The target is a DUF3630 family protein from Burkholderiaceae, or possibly one domain of it.

Target sequence: MKASIETSPTGFRYIAVAMSIDWRQAPERIREILGVIGAEDIVAIAGDDAVSVDVRWWDFTFKNEDFRIVYEAWPDGLSIEPKNASGVSLLPDIEKLMQAA

Starting nanobody, numbered sequentially along the chain: QVQLQESGGGLVQPGGSLRLSCAASGFTFSNYAMNWVRQAPEKGLEWVSAIYLSDDLIYYKDSVKGRFTVSRDNAKNTLYLQMNSLKPEDAAQYYCAKQSSVRGAHFDYRGQGTQVTVSS

Computed backbone of the complex, before any changes:
């Protein structure tokens, strides 16, 4: 699948996933992606209804580092965000796994 | 209702220090990356610093690196900016902003701001 490591305007390094996803299908699509990565300890994070209506979050681990996968409905898209500096160095491993799938 | 309230601004001499605070309410603070931005009278908004969900992933604008320290206390729903070695060019209205994901430069909600004035 199309995935690339990018740097945000505020300096965060993350994986951008080029995929069009319906809001209703997002949980199933996220589960599929996390299965491709071999992610563990997957937890859906409840959003704040007043502020997070367009965003869904899942926390997971990969090689013992903490990550978050984020779905945004508008513009729709997926990003994988390392939660710690040590996880940034694992982004190439995740990118390769996603590109091979 | 989302609220962000900045405080701790004031008048300092060049080389002085200030500590800004941003009190947050109306959302689960620990789920959001937080940012400091500033605006000087004759300039647009300028990004200053970003902190992810904890103190482990932090970024600074080059001109403030080594002088400013961002931090957060998730138990108190508060974001901080320690400003040391202040320069006249740091004078601005400072705002905190929350961010739902890192891939965009999209900042949700800013507070009223707090003024930092550096007399030369």
């Amino acid at each position: 699948m199309k995935a690339s490591i990018e740097t945000s305007p505020t300096g965060f390094r993350y994986i951008a996933v080029a995929m069009s996803i319906d809001w209703r299908q997002a949980p199933e699509r996220i589960r599929e992606i996390l299965g491709v990565i071999g992610a563990e300890d997957i937890v859906a994070i409840a959003g704040d209804d007043a502020v997070s209506v367009d965003v869904r979050w899942w926390d997971f681990t990969f090689k013992n580092e903490d990550f978050r996968i984020v779905y945004e409905a508008w513009p729709d898209g997926l990003s994988i965000e390392p939660k710690n500096a040590s996880g940034v160095s694992l982004l190439p491993d995740i990118e390769k796994l996603m590109q091979a799938a | 209702q989302v609220q962000l309230q900045e405080s701790g601004g004031g008048l300092v001499q060049p080389g002085g220090s200030l500590r800004l605070s941003c009190a947050a309410s109306g959302f689960t603070f620990s789920n959001y990356a937080m940012n400091w931005v500033r605006q000087a009278p004759e300039k647009g908004l300028e990004w200053v610093s970003a902190i992810y969900l904890s103190d482990d992933l932090i970024y600074y604008k080059d001109s403030v690196k080594g002088r400013f320290t961002v931090s957060r206390d998730n138990a108190k729903n508060t974001l901080y900016l320690q400003m040391n070695s202040l320069k006249p060019e740091d004078a601005a209205q400072y705002y905190c902003a929350k961010q739902s994901s890192v891939r965009g430069a999209h900042f949700d909600y800013r507070g009223q701001g707090t003024q930092v004035t550096v007399s030369s």

All structures and binding effects described here are computed rather than measured.

Design 1. With the starting nanobody as the reference, is there any binding penalty from Y52Q in CDR2?

Result: Yes, a penalty is predicted. Y52 lies against target F12, E81 and K83 and hydrogen-bonds to E81. Glutamine keeps only the F12 contact, suggesting that the aromatic ring and its hydroxyl are better suited to spanning this patch.

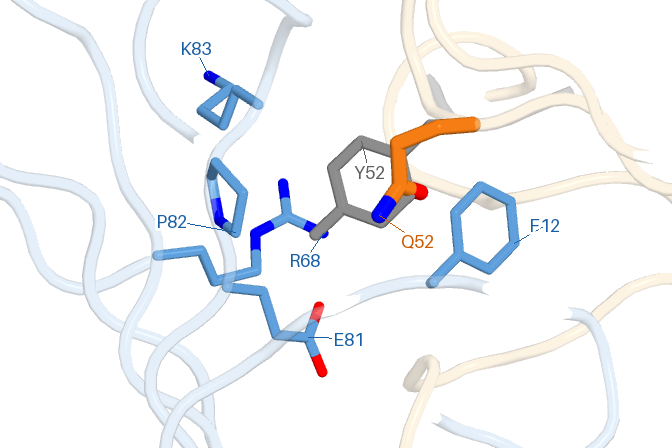
Y52Q beside target F12, E81 and K83, with the old side chain gray, the new one orange and target residues blue. The close-ups each come from a single predicted structure, whose polar contacts are dashed; some don't hold up in repeat predictions, and the text doesn't count them.

Design 2. Will the target be bound less tightly after I51L in CDR2?

Result: Yes, less tightly, according to the prediction. I51 only grazes target F12, and leucine makes no lasting contact. Binder S54 gains a hydrogen bond to the backbone of target K83, so the contacts do not readily explain the decline.

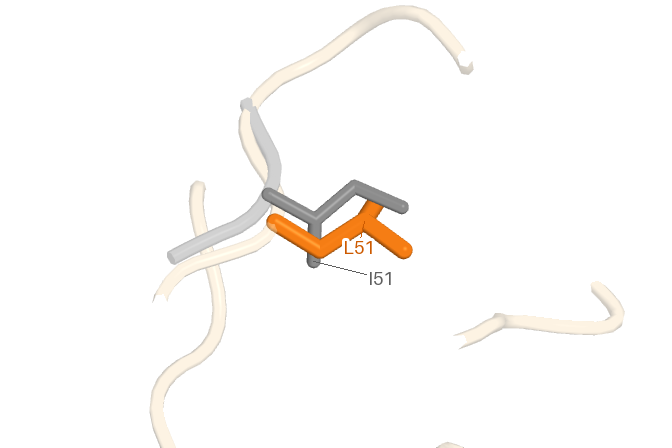
I51L, with no target residue near enough to draw.

Design 3. Could R103G in CDR3 weaken the interaction with the target?

Result: Unlikely; predicted binding stays similar. R103 rests against target Y14, G77 and S79, forms a salt bridge with E72 and hydrogen-bonds to the P75 backbone. Glycine merely brushes Y14, and binder N31 loses its packing against target W57. The arginine's contacts appear dispensable, but the edit brings no gain and is not kept.

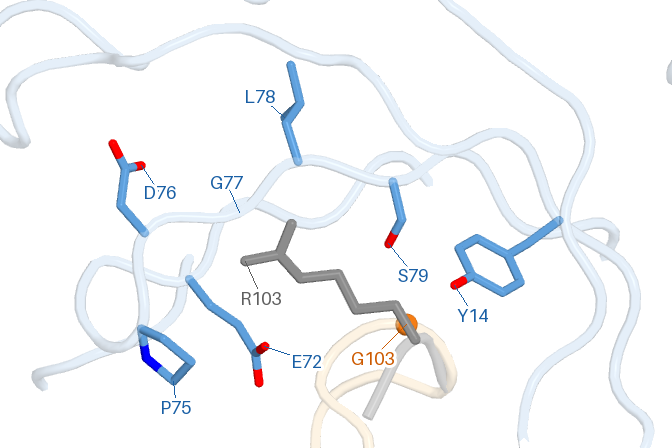
R103G near target Y14, E72, P75, G77 and S79.

Design 4. Any binding penalty from R103A?

Result: None is predicted, and no bonus either. Alanine gives up the salt bridge but still touches target Y14 and hydrogen-bonds to it through its own backbone. A very small residue seems an adequate substitute here. The reference is unchanged.

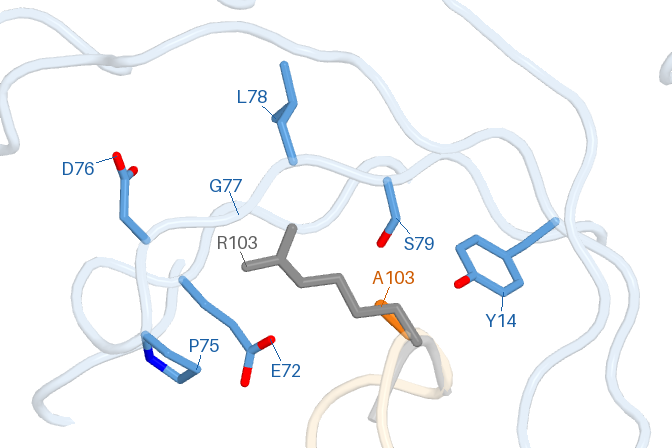
R103A with target Y14, E72 and the stretch from P75 to S79.

Design 5. Will the target be bound less tightly after V102H in CDR3?

Result: No, about equally tightly in the prediction. V102 contacts target F12, Y14 and E81, with a backbone hydrogen bond to E81. Histidine loses Y14 but retains F12 and still bonds to E81. Binder A50 and Y52 trade contacts with target F12 and E81, respectively, for T10, while binder N31 gains a hydrogen bond to target R68. These shifts may cancel out, and valine stays.

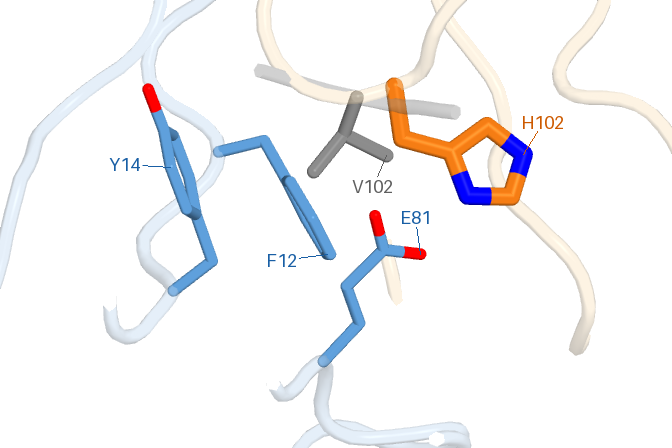
V102H against target F12, Y14 and E81.

Design 6. Could V102P weaken the interaction?

Result: Yes, it is predicted to weaken it. No reliable bound arrangement emerges, so new contacts cannot be assigned. Proline lacks a backbone NH and restricts loop shape, which may disrupt the backbone hydrogen bond that valine makes to target E81.

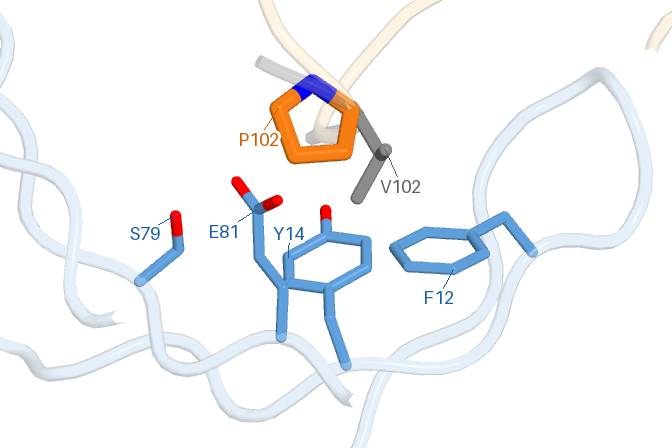
V102P near target F12, Y14, S79 and E81.

Design 7. Does N31S in CDR1 carry a binding penalty?

Result: Neither a penalty nor a bonus is expected. Like asparagine, serine sits against target W57 and uses its backbone to hydrogen-bond to target R68. That bond needs no particular side chain, which may explain the tolerance. The reference keeps N31.

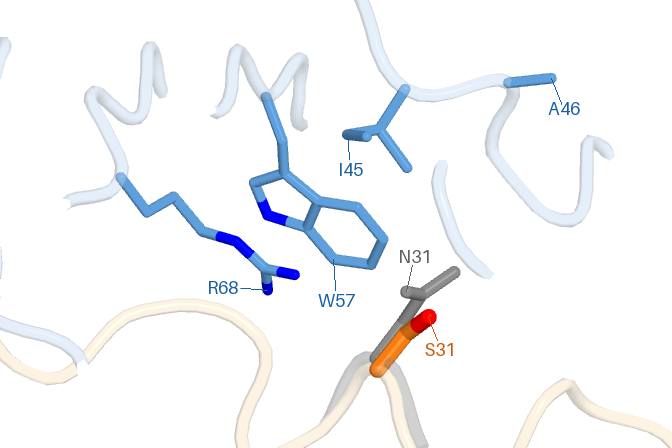
N31S beside target I45, A46, W57 and R68.

Design 8. Will the target be held less tightly after D56Y in CDR2?

Result: Yes, the modelled hold is looser. Both residues touch target N84, so the large aromatic ring replaces a negative charge without finding a new partner. The contacts alone leave the loss unexplained.

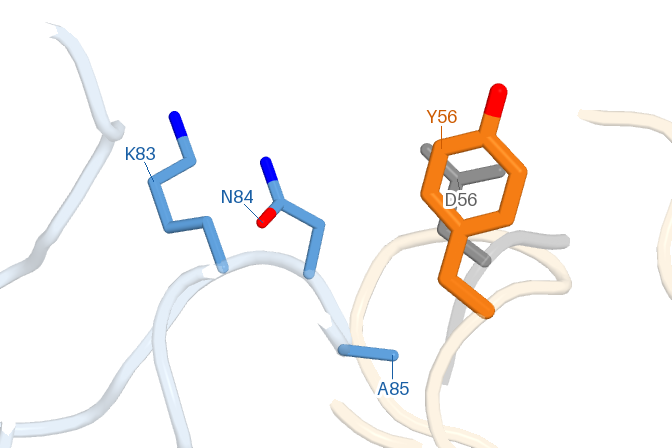
D56Y next to target K83, N84 and A85.

Design 9. Could R103T in CDR3 weaken the interaction with the target?

Result: Yes, it is predicted to weaken it greatly. The nanobody can no longer be placed on the target with confidence. Losing arginine's salt bridge to target E72 is an insufficient explanation, since glycine and alanine are tolerated. Threonine branches close to the backbone and may fit the loop's bound shape poorly.

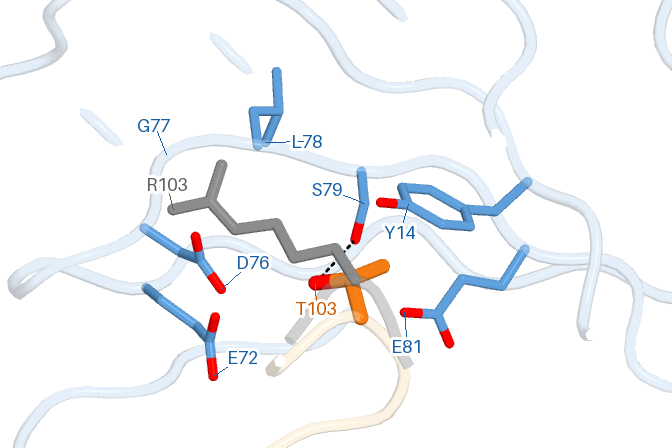
R103T near target Y14, E72, G77, S79 and E81.

Design 10. Any binding penalty from F27L in CDR1?

Result: None; it brings a large predicted bonus. Phenylalanine and leucine both make only glancing contact with target D48 and V51, so direct contacts do not account for the gain. The smaller hydrophobic side chain may help CDR1 settle into a suitable shape. F27L is carried forward in the reference.

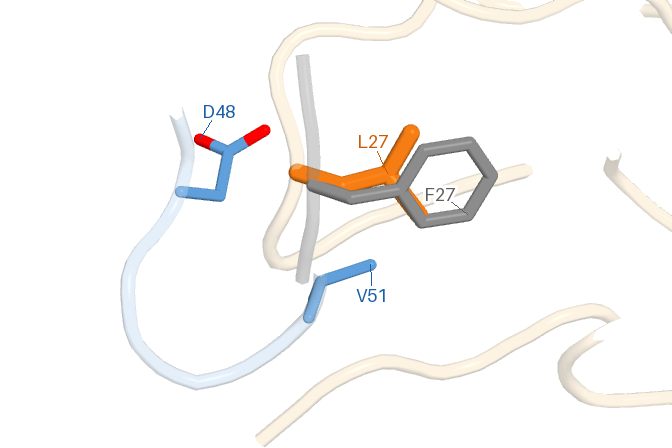
F27L beside target D48 and V51.

Design 11. Will the target be bound less tightly after H106N in CDR3?

Result: No, tighter binding is predicted. Neither residue touches the target consistently, though binder Y32 shifts its packing from target V51 to D48. The benefit is probably indirect, perhaps arising from loop positioning. The reference becomes F27L/H106N.

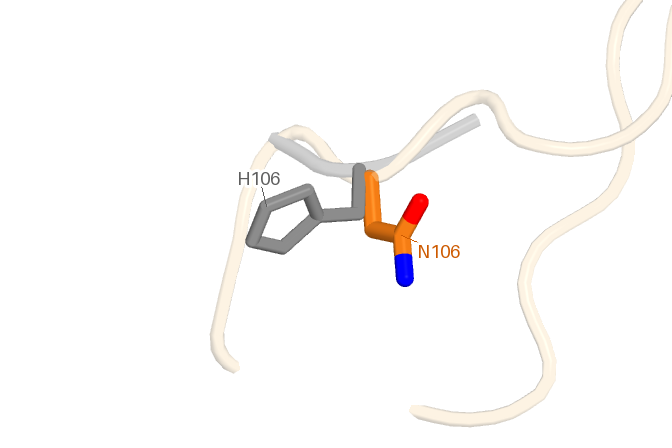
H106N, with no target residue within drawing distance.

Design 12. Could R103P in CDR3 weaken the interaction?

Result: Yes, the computed interaction is much weaker. Proline contacts target F12, Y14 and E81, giving up G77, S79 and the E72 salt bridge. Binder A50, S100 and S101 also lose packing against target F12, V55 and V70, respectively. New contacts from binder Y32 and S54 do not compensate. The rigid ring may distort the loop, and the edit is dropped.

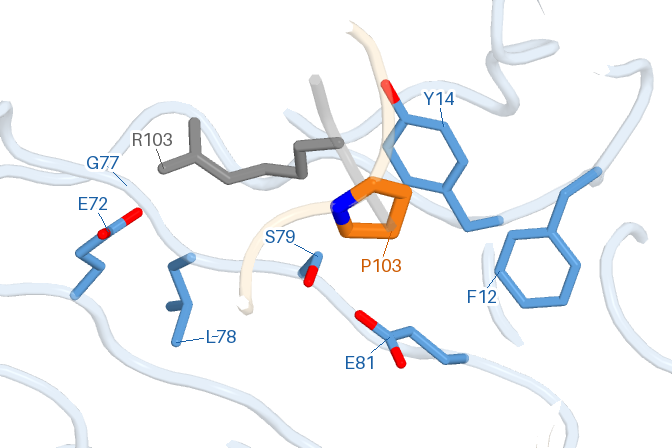
R103P among target F12, Y14, E72, S79 and E81.

Design 13. Is there a binding penalty from R103L?

Result: Yes, a penalty is expected. Leucine preserves packing against target Y14, G77 and S79 but cannot form the salt bridge. Binder S101 loses hydrogen bonds to target S79 and E81, although binder Y59 gains one to the target G11 backbone. Given the tolerance of glycine and alanine in the earlier reference, hydrophobic bulk in this partly polar site may matter more than the missing charge.

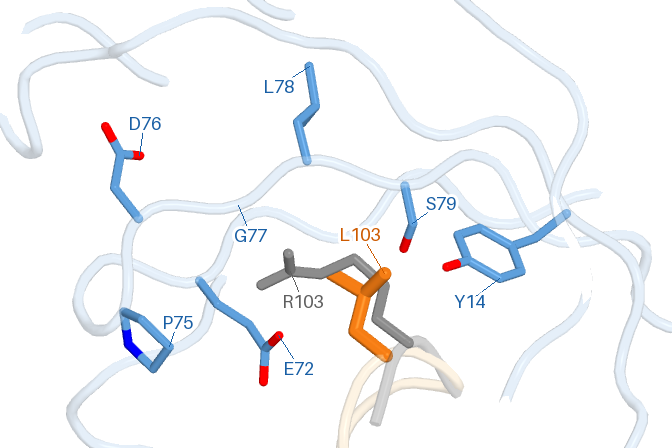
R103L alongside target Y14, E72, G77 and S79.

Design 14. Will the target be bound less tightly after L53Y in CDR2?

Result: Yes, predicted binding is less tight. L53 touches target K83, while tyrosine also reaches R68 and E81 and hydrogen-bonds to E81. Its neighbour Y52, however, loses its own E81 bond and K83 packing, and binder A50 leaves target F12; both now contact target T10. The new ring may displace a more favorable arrangement, so L53 stays.

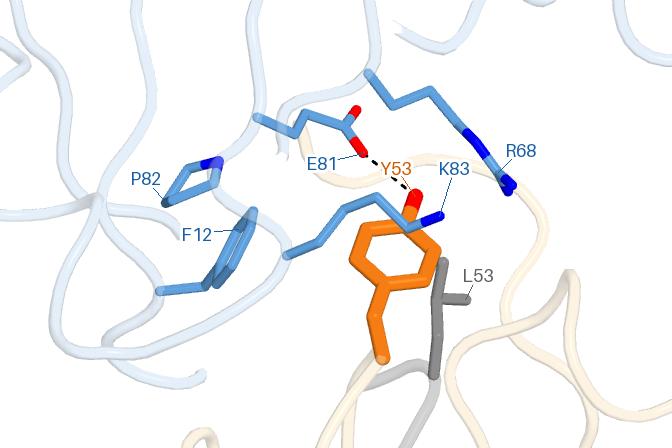
L53Y near target F12, R68, E81 and K83.

Design 15. Could A33L in CDR1 weaken the interaction with the target?

Result: Unlikely; it is predicted to strengthen it. Alanine makes no stable contact, whereas leucine reaches target F12. This hydrophobic packing seems to outweigh losses at binder S101, which gives up packing against target E72 and hydrogen bonds to S79 and E81. The reference becomes F27L/A33L/H106N.

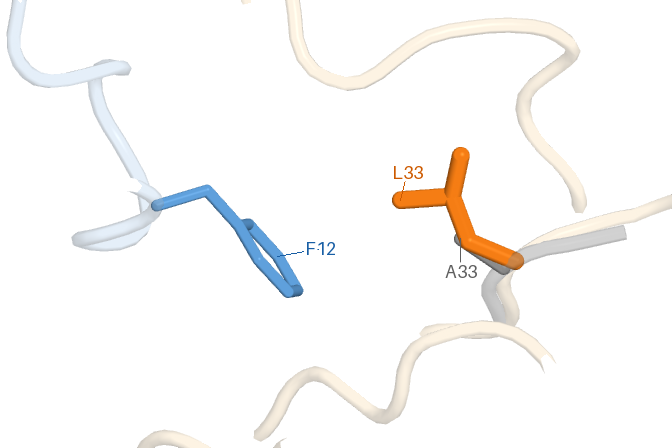
A33L beside target F12.

Design 16. Any binding penalty from Y59E in CDR2?

Result: None in the prediction, and no bonus either. Glutamate keeps tyrosine's contacts with target G11 and F12 and adds T10, while binder L57 picks up target K83. An aromatic ring appears unnecessary here, but the edit is not retained.

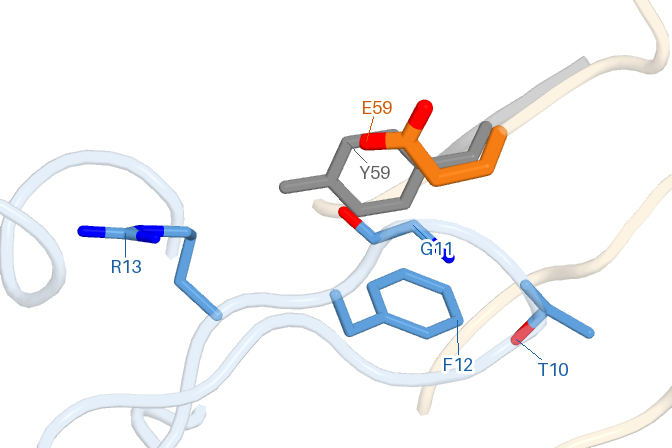
Y59E next to target T10, G11, F12 and R13.

The best design overall is F27L/A33L/H106N, which has a confidently modelled interface and is predicted to bind far better than the starting nanobody.

Final sequence: QVQLQESGGGLVQPGGSLRLSCAASGLTFSNYLMNWVRQAPEKGLEWVSAIYLSDDLIYYKDSVKGRFTVSRDNAKNTLYLQMNSLKPEDAAQYYCAKQSSVRGANFDYRGQGTQVTVSS

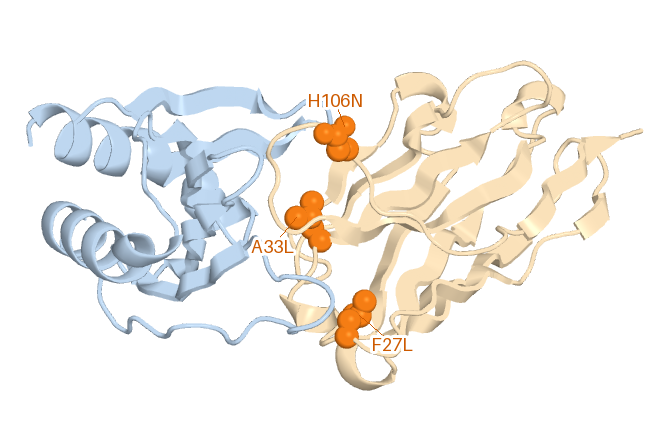
The whole final complex, with the target pale blue, the binder pale orange and the side chains of L27, L33 and N106 as orange spheres.

The predictions favor a binder that surrounds target F12 with hydrophobic and aromatic groups, here L33, A50, Y52, Y59 and V102, while hydrogen-bonding to nearby target E81 through Y52 and the V102 backbone. Binder T28 and Y32 offer hydrogen bonds to target D48, and binder N31, Y32 and S100 lie against target W57. Tyrosine is preferred to glutamine at binder position 52, and leucine to alanine at 33. Leucine at 27 and asparagine at 106 are also favored, despite little or no direct contact.

Binder position 103 accepts arginine, which pairs with target E72, or a tiny glycine or alanine. Serine at 31, glutamate at 59 and histidine at 102 are each tolerated. The predictions argue against proline at 102 or 103, threonine or leucine at 103, leucine at 51, and tyrosine at 53 or 56.